Substitutions in a Minibinder for a DUF4154 Domain-Containing Protein

The target is a DUF4154 domain-containing protein from Halioxenophilus aromaticivorans.

Target sequence: MLGLLLSRRRFTAKLAIALAGVYCGLVMAEDPKQQVVKAAFVFNIAKFVSWPATNQSTNQLRICSYNTSPLGTGGELLKRRKFHGKPVVLATLEQWEGINRCTILLVSADNLTRFESDRLTAEPKSTLVIADFTQHDDLAGVAYEGVHVSLVRKGTRIGFEINLTGLEESGLKVSSELLKLADIVERPR

Starting design, a minibinder of 64 residues: MDPSFDFEVYSISDRDEAREAVIALLKELGIDPDSPGFEFLVDLFMDFLFDEDTGDFPFFRAKQ

Every structure here is modelled, and every change in binding is a model's estimate from those predicted interfaces, not a laboratory measurement.

The first candidate carries Phe5Met + Phe48Ser + Phe50Leu. Phe5 and Phe50 lie in binder loops and Phe48 in the second helix. The model does not place the starting design on the target with any confidence, so what these side chains touch is unknown. Carrying the three substitutions, the binder is predicted to bind worse than the running best, which remains the starting design. The new residues have no reliable placement either. All three changes remove an aromatic ring, and the loss of nonpolar surface may contribute, but the contacts cannot confirm this.

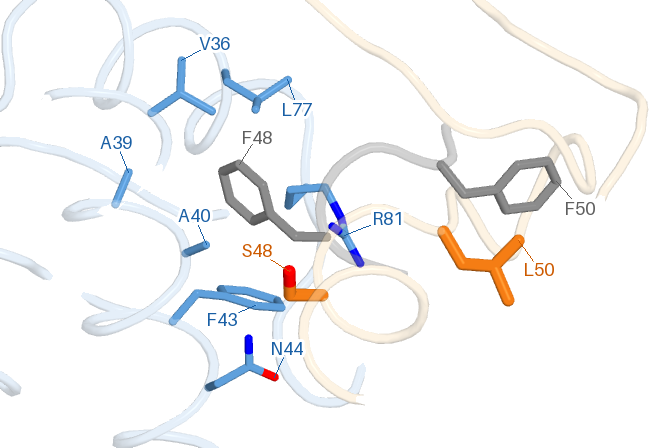
Close-up of Phe48Ser and Phe50Leu, with the old side chains in gray, the new ones in orange and target residues Val36, Ala39, Ala40, Phe43, Asn44, Leu77 and Arg81 in blue. Here and below, any dashes link polar atoms that lie close in one sampled model; some don't hold up in repeat predictions, and the text doesn't count them.

The next candidate changes one loop residue, Phe50Tyr, again from a design whose contacts are not resolved. This substitution is probably indistinguishable from the running best in predicted affinity, and it is not carried forward. In the new model, the backbone of binder Tyr50 hydrogen-bonds to target Arg81. Tyrosine keeps the aromatic ring of phenylalanine and adds only a hydroxyl group, which may be why so little changes.

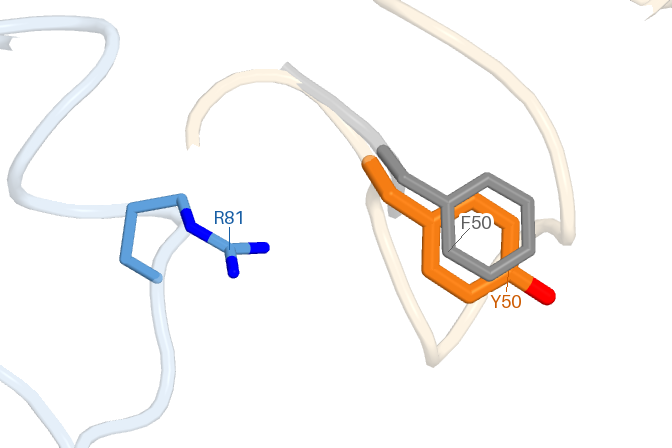
Close-up of Phe50Tyr with target residue Arg81.

Leu25Ser + Leu44Lys + Asp51Ala alters the first helix, the second helix and a loop of the binder together. The contacts of the old residues remain unresolved. With these substitutions, the design likely ranks below the running best as a predicted binder, and the starting design is retained. None of the new residues can be placed confidently. Two leucines give way to polar or charged side chains and an aspartate loses its charge; any of these could be costly, and the candidate does not separate them.

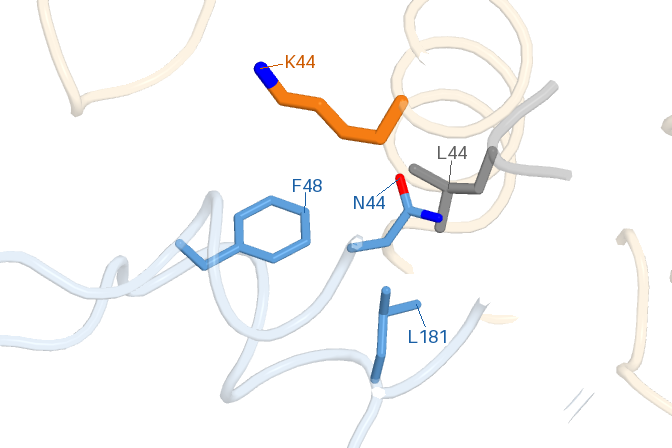
Close-up of Leu44Lys with target residues Asn44, Phe48 and Leu181.

Pro3Ala + Ile31His changes two loop positions in the binder, neither with a known contact beforehand. When the pair is introduced, the predicted complex with the target is far tighter, and this candidate becomes the running best. A defined interface now appears. Binder His31 lies against target Arg157, while Ala3 has no lasting contact with the target. The polar histidine may suit the surroundings of an arginine better than isoleucine does, but the two changes arrive together and the share of each is unknown.

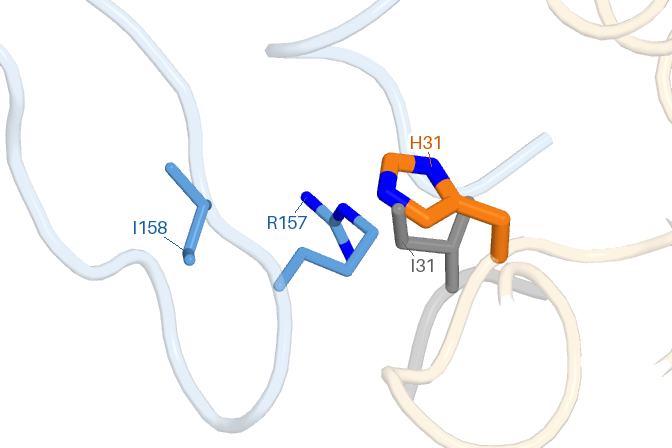
Close-up of Ile31His with target residues Arg157 and Ile158.

Ala3Arg + Glu28Trp is built on that design. Ala3 makes no steady contact, whereas Glu28, in the first helix of the binder, rests against target Lys33 and forms a salt bridge with it. It would seem that this pair leaves predicted affinity for the target lower, so the running best is unchanged. Arg3 still finds no steady partner. Trp28 covers target Asp31, Lys33 and Gln34, but the salt bridge is gone, and binder Leu41 no longer meets target Phe41. The contacts do not show which substitution is responsible.

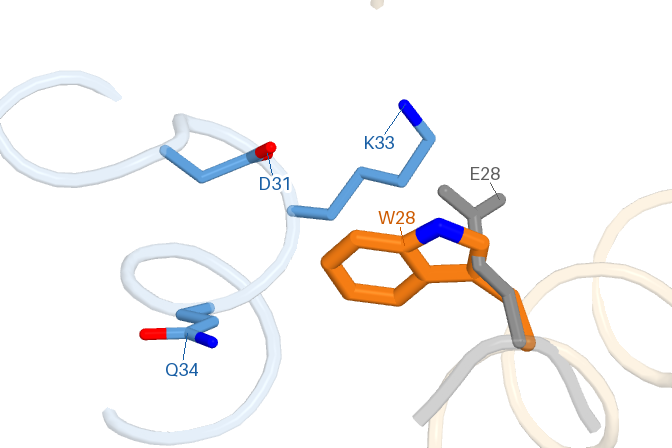
Close-up of Glu28Trp with target residues Asp31, Lys33 and Gln34.

Pro58Tyr falls in the second strand of the binder, where Pro58 lies against target Arg80. Carrying it, the binder is predicted to bind like the running best, and proline is kept. Tyr58 retains the contact with Arg80 and adds a hydrogen bond to it, while binder Asp51 gains a salt bridge with the same arginine. These extra polar contacts bring no predicted benefit, perhaps because they form at an exposed, charged side chain.

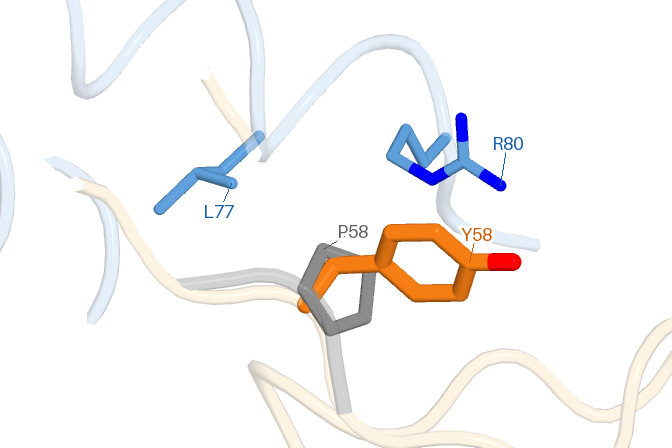
Close-up of Pro58Tyr with target residues Leu77 and Arg80.

Leu29Met + Asp32Phe + Phe45Tyr touches three parts of the interface. Leu29, at the end of the binder's first helix, packs against target Lys33, Gln34 and Val37, and its backbone hydrogen-bonds to Thr156 and to the backbone of Arg157. Asp32, in the following loop, forms a salt bridge with target Arg189. Phe45, in the second helix, sits on target Val37 and Ala40. The combination is probably far looser than the running best by prediction, and it is set aside. No confident placement survives for the three new residues. Phenylalanine cannot replace the charge that aspartate offers Arg189, which is one plausible cause among three that remain entangled.

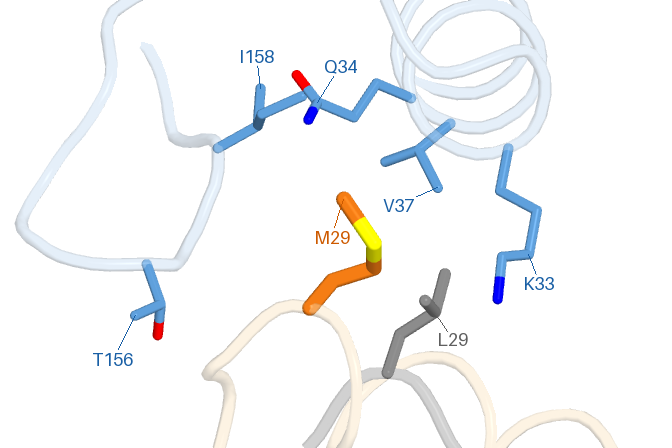
Close-up of Leu29Met with target residues Lys33, Gln34, Val37, Thr156 and Ile158.

Glu52Asp shortens an acidic side chain in a binder loop. Glu52 forms a salt bridge with target Arg81. With the substitution, the design likely ranks alongside the running best as a predicted binder, and glutamate stays. Asp52 forms the same salt bridge. Since both residues carry a negative charge, the similar outcome is unsurprising.

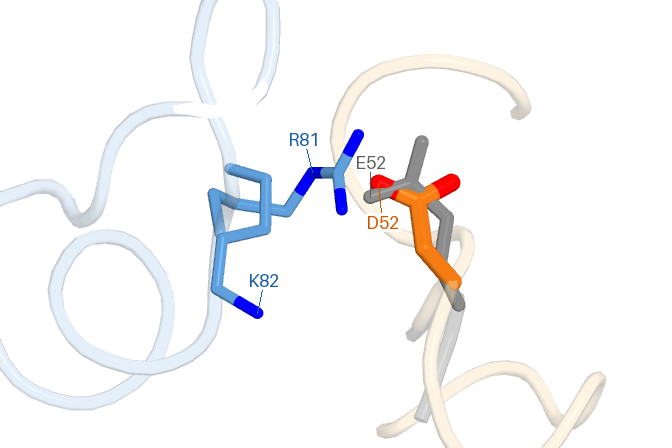
Close-up of Glu52Asp with target residues Arg81 and Lys82.

Asp51Glu + Phe59Tyr + Phe60Thr covers a loop and the second strand of the binder. Asp51 only grazes target Arg80 and Arg81, and Phe59 makes a similarly slight contact with Leu77. Phe60 is more engaged, lying across target Pro32, Lys33, Val36 and Thr73. When the three are introduced, the predicted complex is far weaker, and the running best stands. The new residues have no dependable pose. The exchange of Phe60 for a small, polar threonine gives up the most visible nonpolar contact, although the other two changes cannot be cleared of blame.

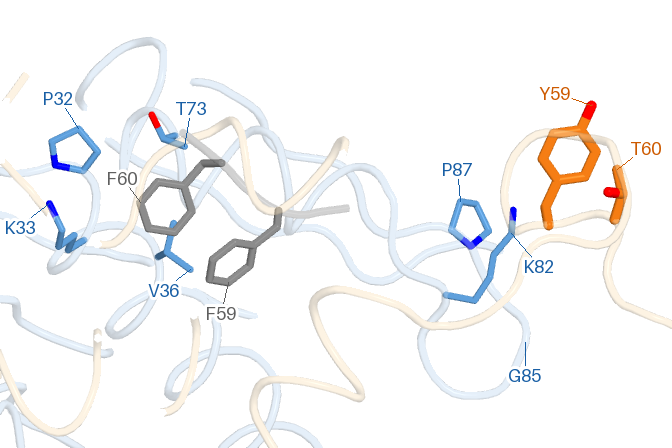
Close-up of Phe60Thr and Phe59Tyr, the variant laid onto the pose of the earlier design, with target residues Pro32, Lys33, Val36, Thr73, Lys82, Gly85 and Pro87.

Phe7Trp + Gly37Tyr pairs a position in the first strand of the binder with one in its second helix. Phe7 rests on target Pro32, and Gly37 just reaches Ile184. It would seem that the pair leaves predicted affinity far lower, and neither change is kept. Trp7 has no steady contact with the target in the new model, while Tyr37 lies against target Leu181. Replacing glycine, which has no side chain, with a large tyrosine may force the surroundings to shift, but the candidate does not test that change alone.

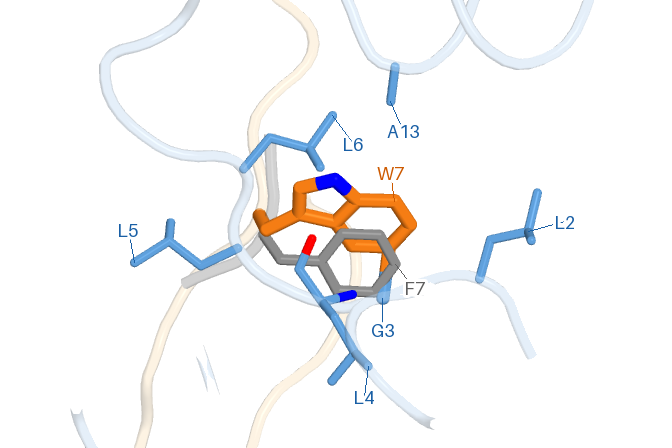
Close-up of Phe7Trp, the old binder laid onto the new pose, with target residues Leu2, Gly3, Leu4, Leu5, Leu6 and Ala13.

His31Trp + Asp51Trp places two large aromatic residues in binder loops. His31 packs against target Arg157, and Asp51 lightly touches Arg80 and Arg81. Carrying both, the binder is predicted to bind far worse than the running best, which is unchanged. Trp31 reaches target Phe41 as well as Arg157, and Trp51 covers Arg80. Elsewhere, binder Asp34 gains a backbone hydrogen bond to Arg189 and Pro58 meets Leu77. In exchange, Val9 leaves Leu77, Leu29 loses its backbone pairing with Arg157, and Asp53 loses its salt bridge with Lys82. Removing the negative charge of Asp51 near two arginines may also count against the pair, though the two substitutions are not separated.

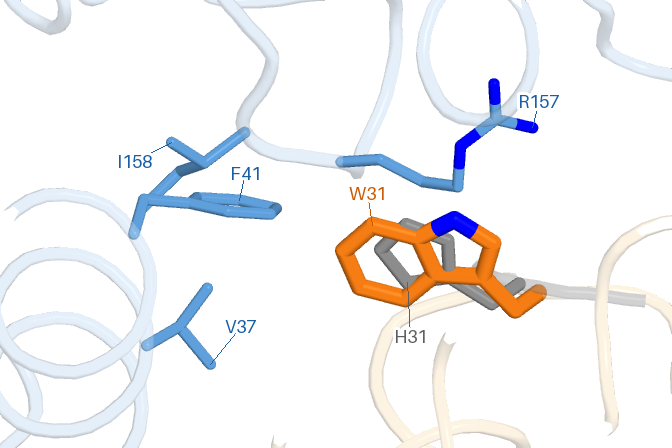
Close-up of His31Trp with target residues Val37, Phe41, Arg157 and Ile158.

Leu25Ile is a single, conservative substitution in the first helix of the binder. Leu25 sits against target Lys33 and Val37. The substitution is probably looser than the running best in predicted affinity, and leucine is retained. Ile25 keeps its contact with Lys33 but loses Val37, and binder Glu28 now lies close to the like charge of target Asp31. The two side chains have the same number of carbons, so the difference in shape, and with it the loss of Val37, is the likelier reason.

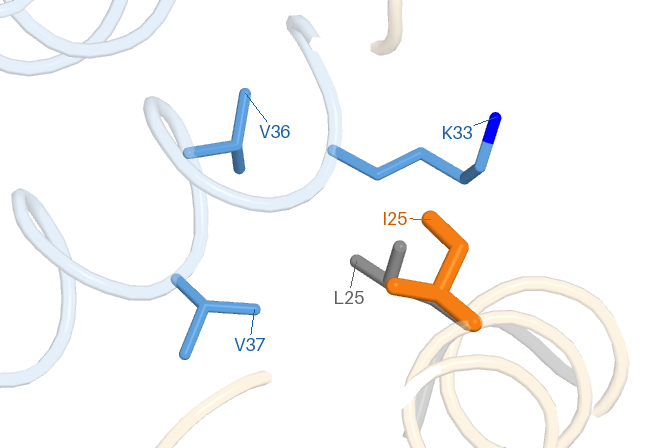
Close-up of Leu25Ile with target residues Lys33, Val36 and Val37.

Met1Leu + Phe7Trp + Phe60Val combines a terminal position with one residue from each strand of the binder. Met1 has no lasting contact, Phe7 rests on target Pro32, and Phe60 packs against Pro32, Lys33, Val36 and Thr73. With these substitutions, the design likely ranks above the running best as a predicted binder, and it takes that place. Leu1 remains without a steady contact. Trp7 covers Lys33 in addition to Pro32, and Val60 keeps Pro32, Lys33 and Val36 while releasing Thr73. Trp7 offers a larger aromatic surface and Val60 remains nonpolar, which may favor the combination, but no single change can claim the gain.

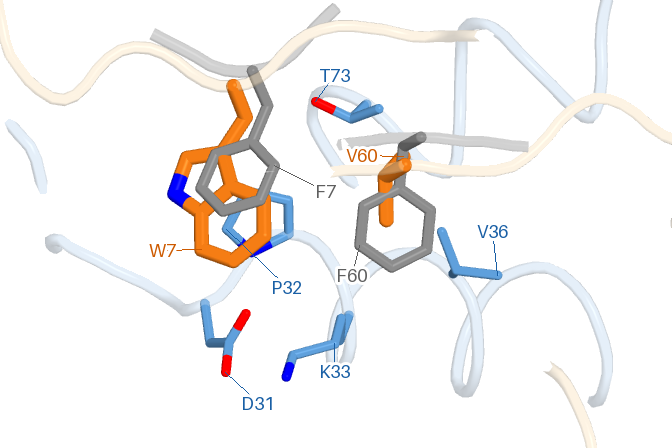
Close-up of Phe60Val and Phe7Trp with target residues Asp31, Pro32, Lys33, Val36 and Thr73.

Leu29Phe enlarges the residue at the end of the binder's first helix. In the running best, Leu29 packs against target Val37, and its backbone hydrogen-bonds to Thr156 and to the backbone of Arg157. When the substitution is introduced, the predicted complex is tighter, and Phe29 is carried forward. Its ring now touches target Lys33, Gln34, Val37 and Ile158, and its backbone pairs with that of Ile158. The side chain of binder His31 also hydrogen-bonds to the backbone of Ile158 and packs on Val185. Pro58 gains Leu77 while Val9 loses it. As this is the only change, the gain belongs to Phe29, probably through its broader nonpolar surface.

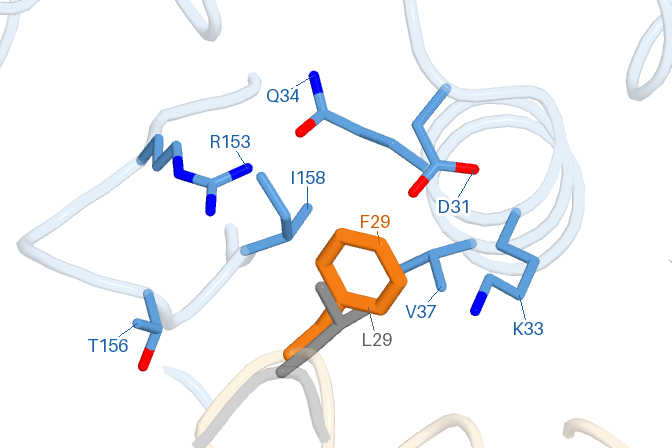
Close-up of Leu29Phe with target residues Asp31, Lys33, Gln34, Val37, Arg153, Thr156 and Ile158.

His31Asn tests the neighboring loop position. His31 packs against target Arg157 and Val185, and its side chain hydrogen-bonds to the backbone of Ile158. It would seem that the substitution leaves predicted affinity where it was, and histidine stays. Asn31 hydrogen-bonds to Arg157 instead. Binder Val9 regains Leu77, Leu41 reaches Ile184 and Asp53 pairs with Lys82, whereas Phe29 loses its backbone bond to Ile158, Leu44 leaves Phe48 and Pro58 leaves Leu77. Both side chains are polar and can hydrogen-bond, which may explain why one can stand in for the other.

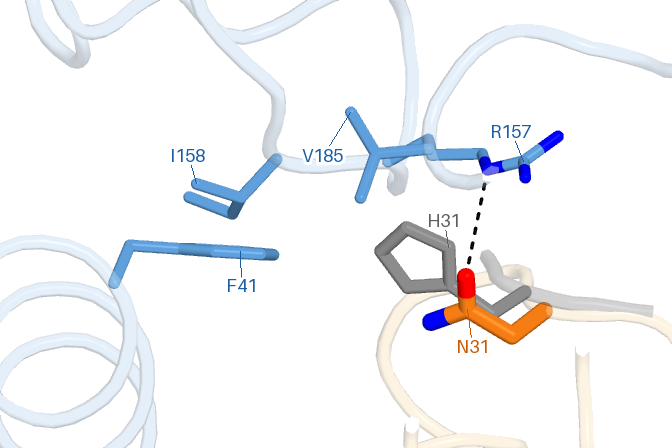
Close-up of His31Asn with target residues Phe41, Arg157, Ile158 and Val185.

Phe45Val + Phe48Lys alters two aromatic residues of the binder's second helix. Phe45 packs against target Val37, Ala40 and Phe41. Phe48 is surrounded by target Ala39, Ala40, Phe43, Leu77, Leu78 and Arg81, and its backbone hydrogen-bonds to Arg81. Carrying the pair, the binder is predicted to bind far worse than the running best, which is kept. Neither new residue is confidently placed. A charged lysine is poorly suited to so nonpolar a setting, and it sits near the like charge of Arg81; the smaller valine may add to the loss.

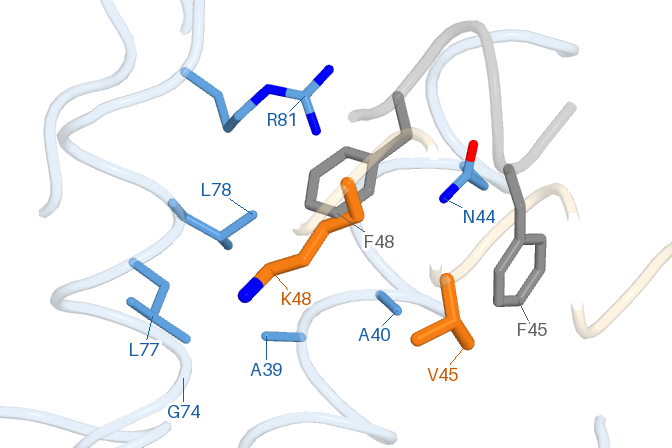
Close-up of Phe48Lys and Phe45Val with target residues Ala39, Ala40, Asn44, Gly74, Leu77, Leu78 and Arg81.

Glu28Ser removes a charge from the first helix of the binder. Glu28 forms a salt bridge with target Lys33 and packs on it, but also lies near the like charge of Asp31. The substitution is probably indistinguishable from the running best in predicted affinity, and glutamate remains. Ser28 has no steady contact. The backbone of binder Phe29 now pairs with that of Arg157 rather than Ile158, His31 loses its hydrogen bond to Ile158, and Pro58 leaves Leu77. The attraction to Lys33 may be largely offset by repulsion from Asp31, so that little is lost with the charge.

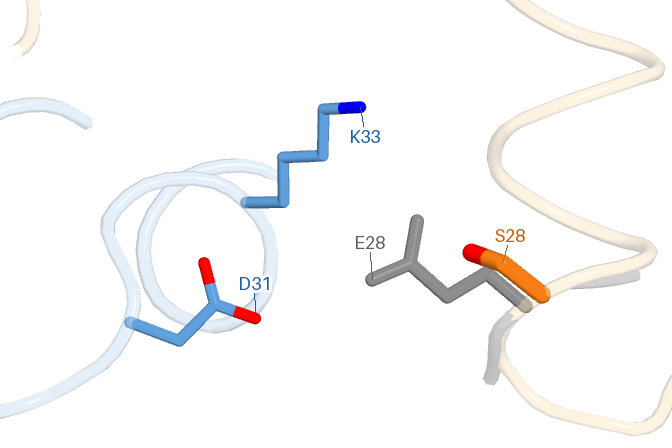
Close-up of Glu28Ser with target residues Asp31 and Lys33.

Leu25Phe returns to the first helix of the binder, where Leu25 packs against target Lys33 and Val37. With the larger residue, the design likely ranks far below the running best as a predicted binder, and leucine is retained. Phe25 touches Val36 as well as Lys33 and Val37. Binder Val9 regains Leu77, and the backbone of Phe29 bonds to Thr156, but Phe29 loses both its packing and its backbone pairing with Ile158, and His31 loses its hydrogen bond there. The added bulk may displace Phe29, so that contact gained at one position is paid for at the next.

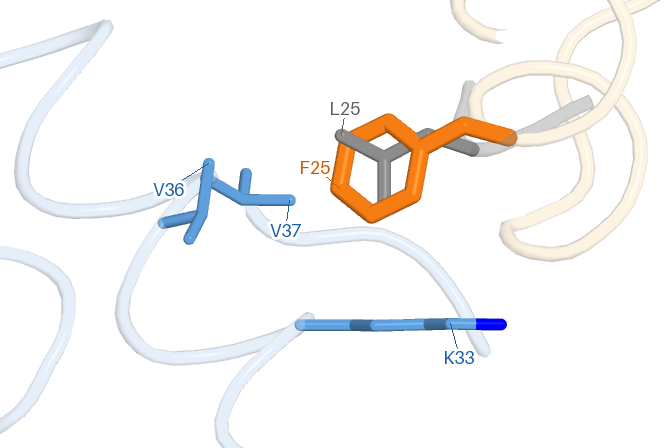
Close-up of Leu25Phe with target residues Lys33, Val36 and Val37.

The overall best is therefore the design that combines Met1Leu, Pro3Ala, Phe7Trp, Leu29Phe, Ile31His and Phe60Val. It is predicted to bind far better than the starting design, through an interface that is now confidently modelled.

Final design: LDASFDWEVYSISDRDEAREAVIALLKEFGHDPDSPGFEFLVDLFMDFLFDEDTGDFPFVRAKQ

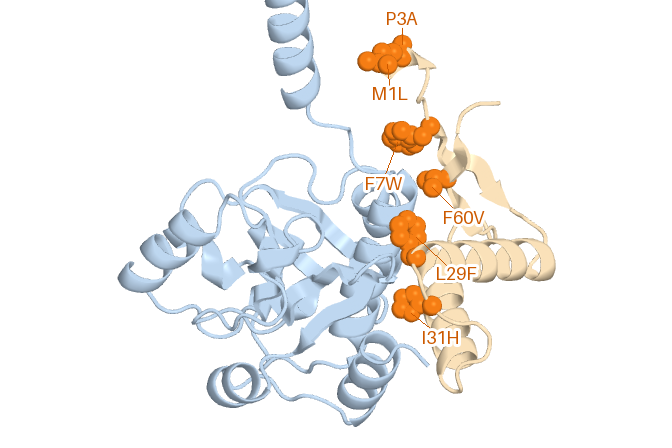
The whole final complex, with the target in pale blue, the binder in pale orange and the side chains that differ from the starting design as orange spheres.

Taken together, the predictions favor a binder that covers the target's nonpolar helical surface and places polar or acidic groups at its basic edges. At the center, binder Phe45 and Phe48 meet a surface formed by Val37, Ala40, Phe41, Phe43, Leu77 and Leu78. Large nonpolar side chains suit these positions, and the combined changes there argue against polar or charged replacements, without fixing the cost of each. Beside them, position 25 favors leucine specifically, since isoleucine and phenylalanine are each predicted to be worse. Position 29 favors phenylalanine over leucine, the clearest gain from a single change.

Around Pro32 and Lys33, Trp7 and Val60 work in the best design. Trp7 also appears in a much weaker pair with Tyr37, so its value depends on context or on its partner, and Gly37 is best left alone until tested separately. Position 60 appears to need a nonpolar side chain rather than a large one, though threonine was tried only in company.

At the edges, position 31 accepts histidine or asparagine near Arg157 and Ile158, while tryptophan is doubtful. An acidic residue at position 52 can pair with Arg81, whether glutamate or aspartate, and Asp32 and Asp47 offer similar partners to Arg189 and Lys47. Not every salt bridge matters, however: Glu28 can become serine with no predicted loss. What the predictions advise against is burying charge in the nonpolar center, adding bulk where the fit is already close, and counting a new contact as a gain before its effect on neighboring residues is known.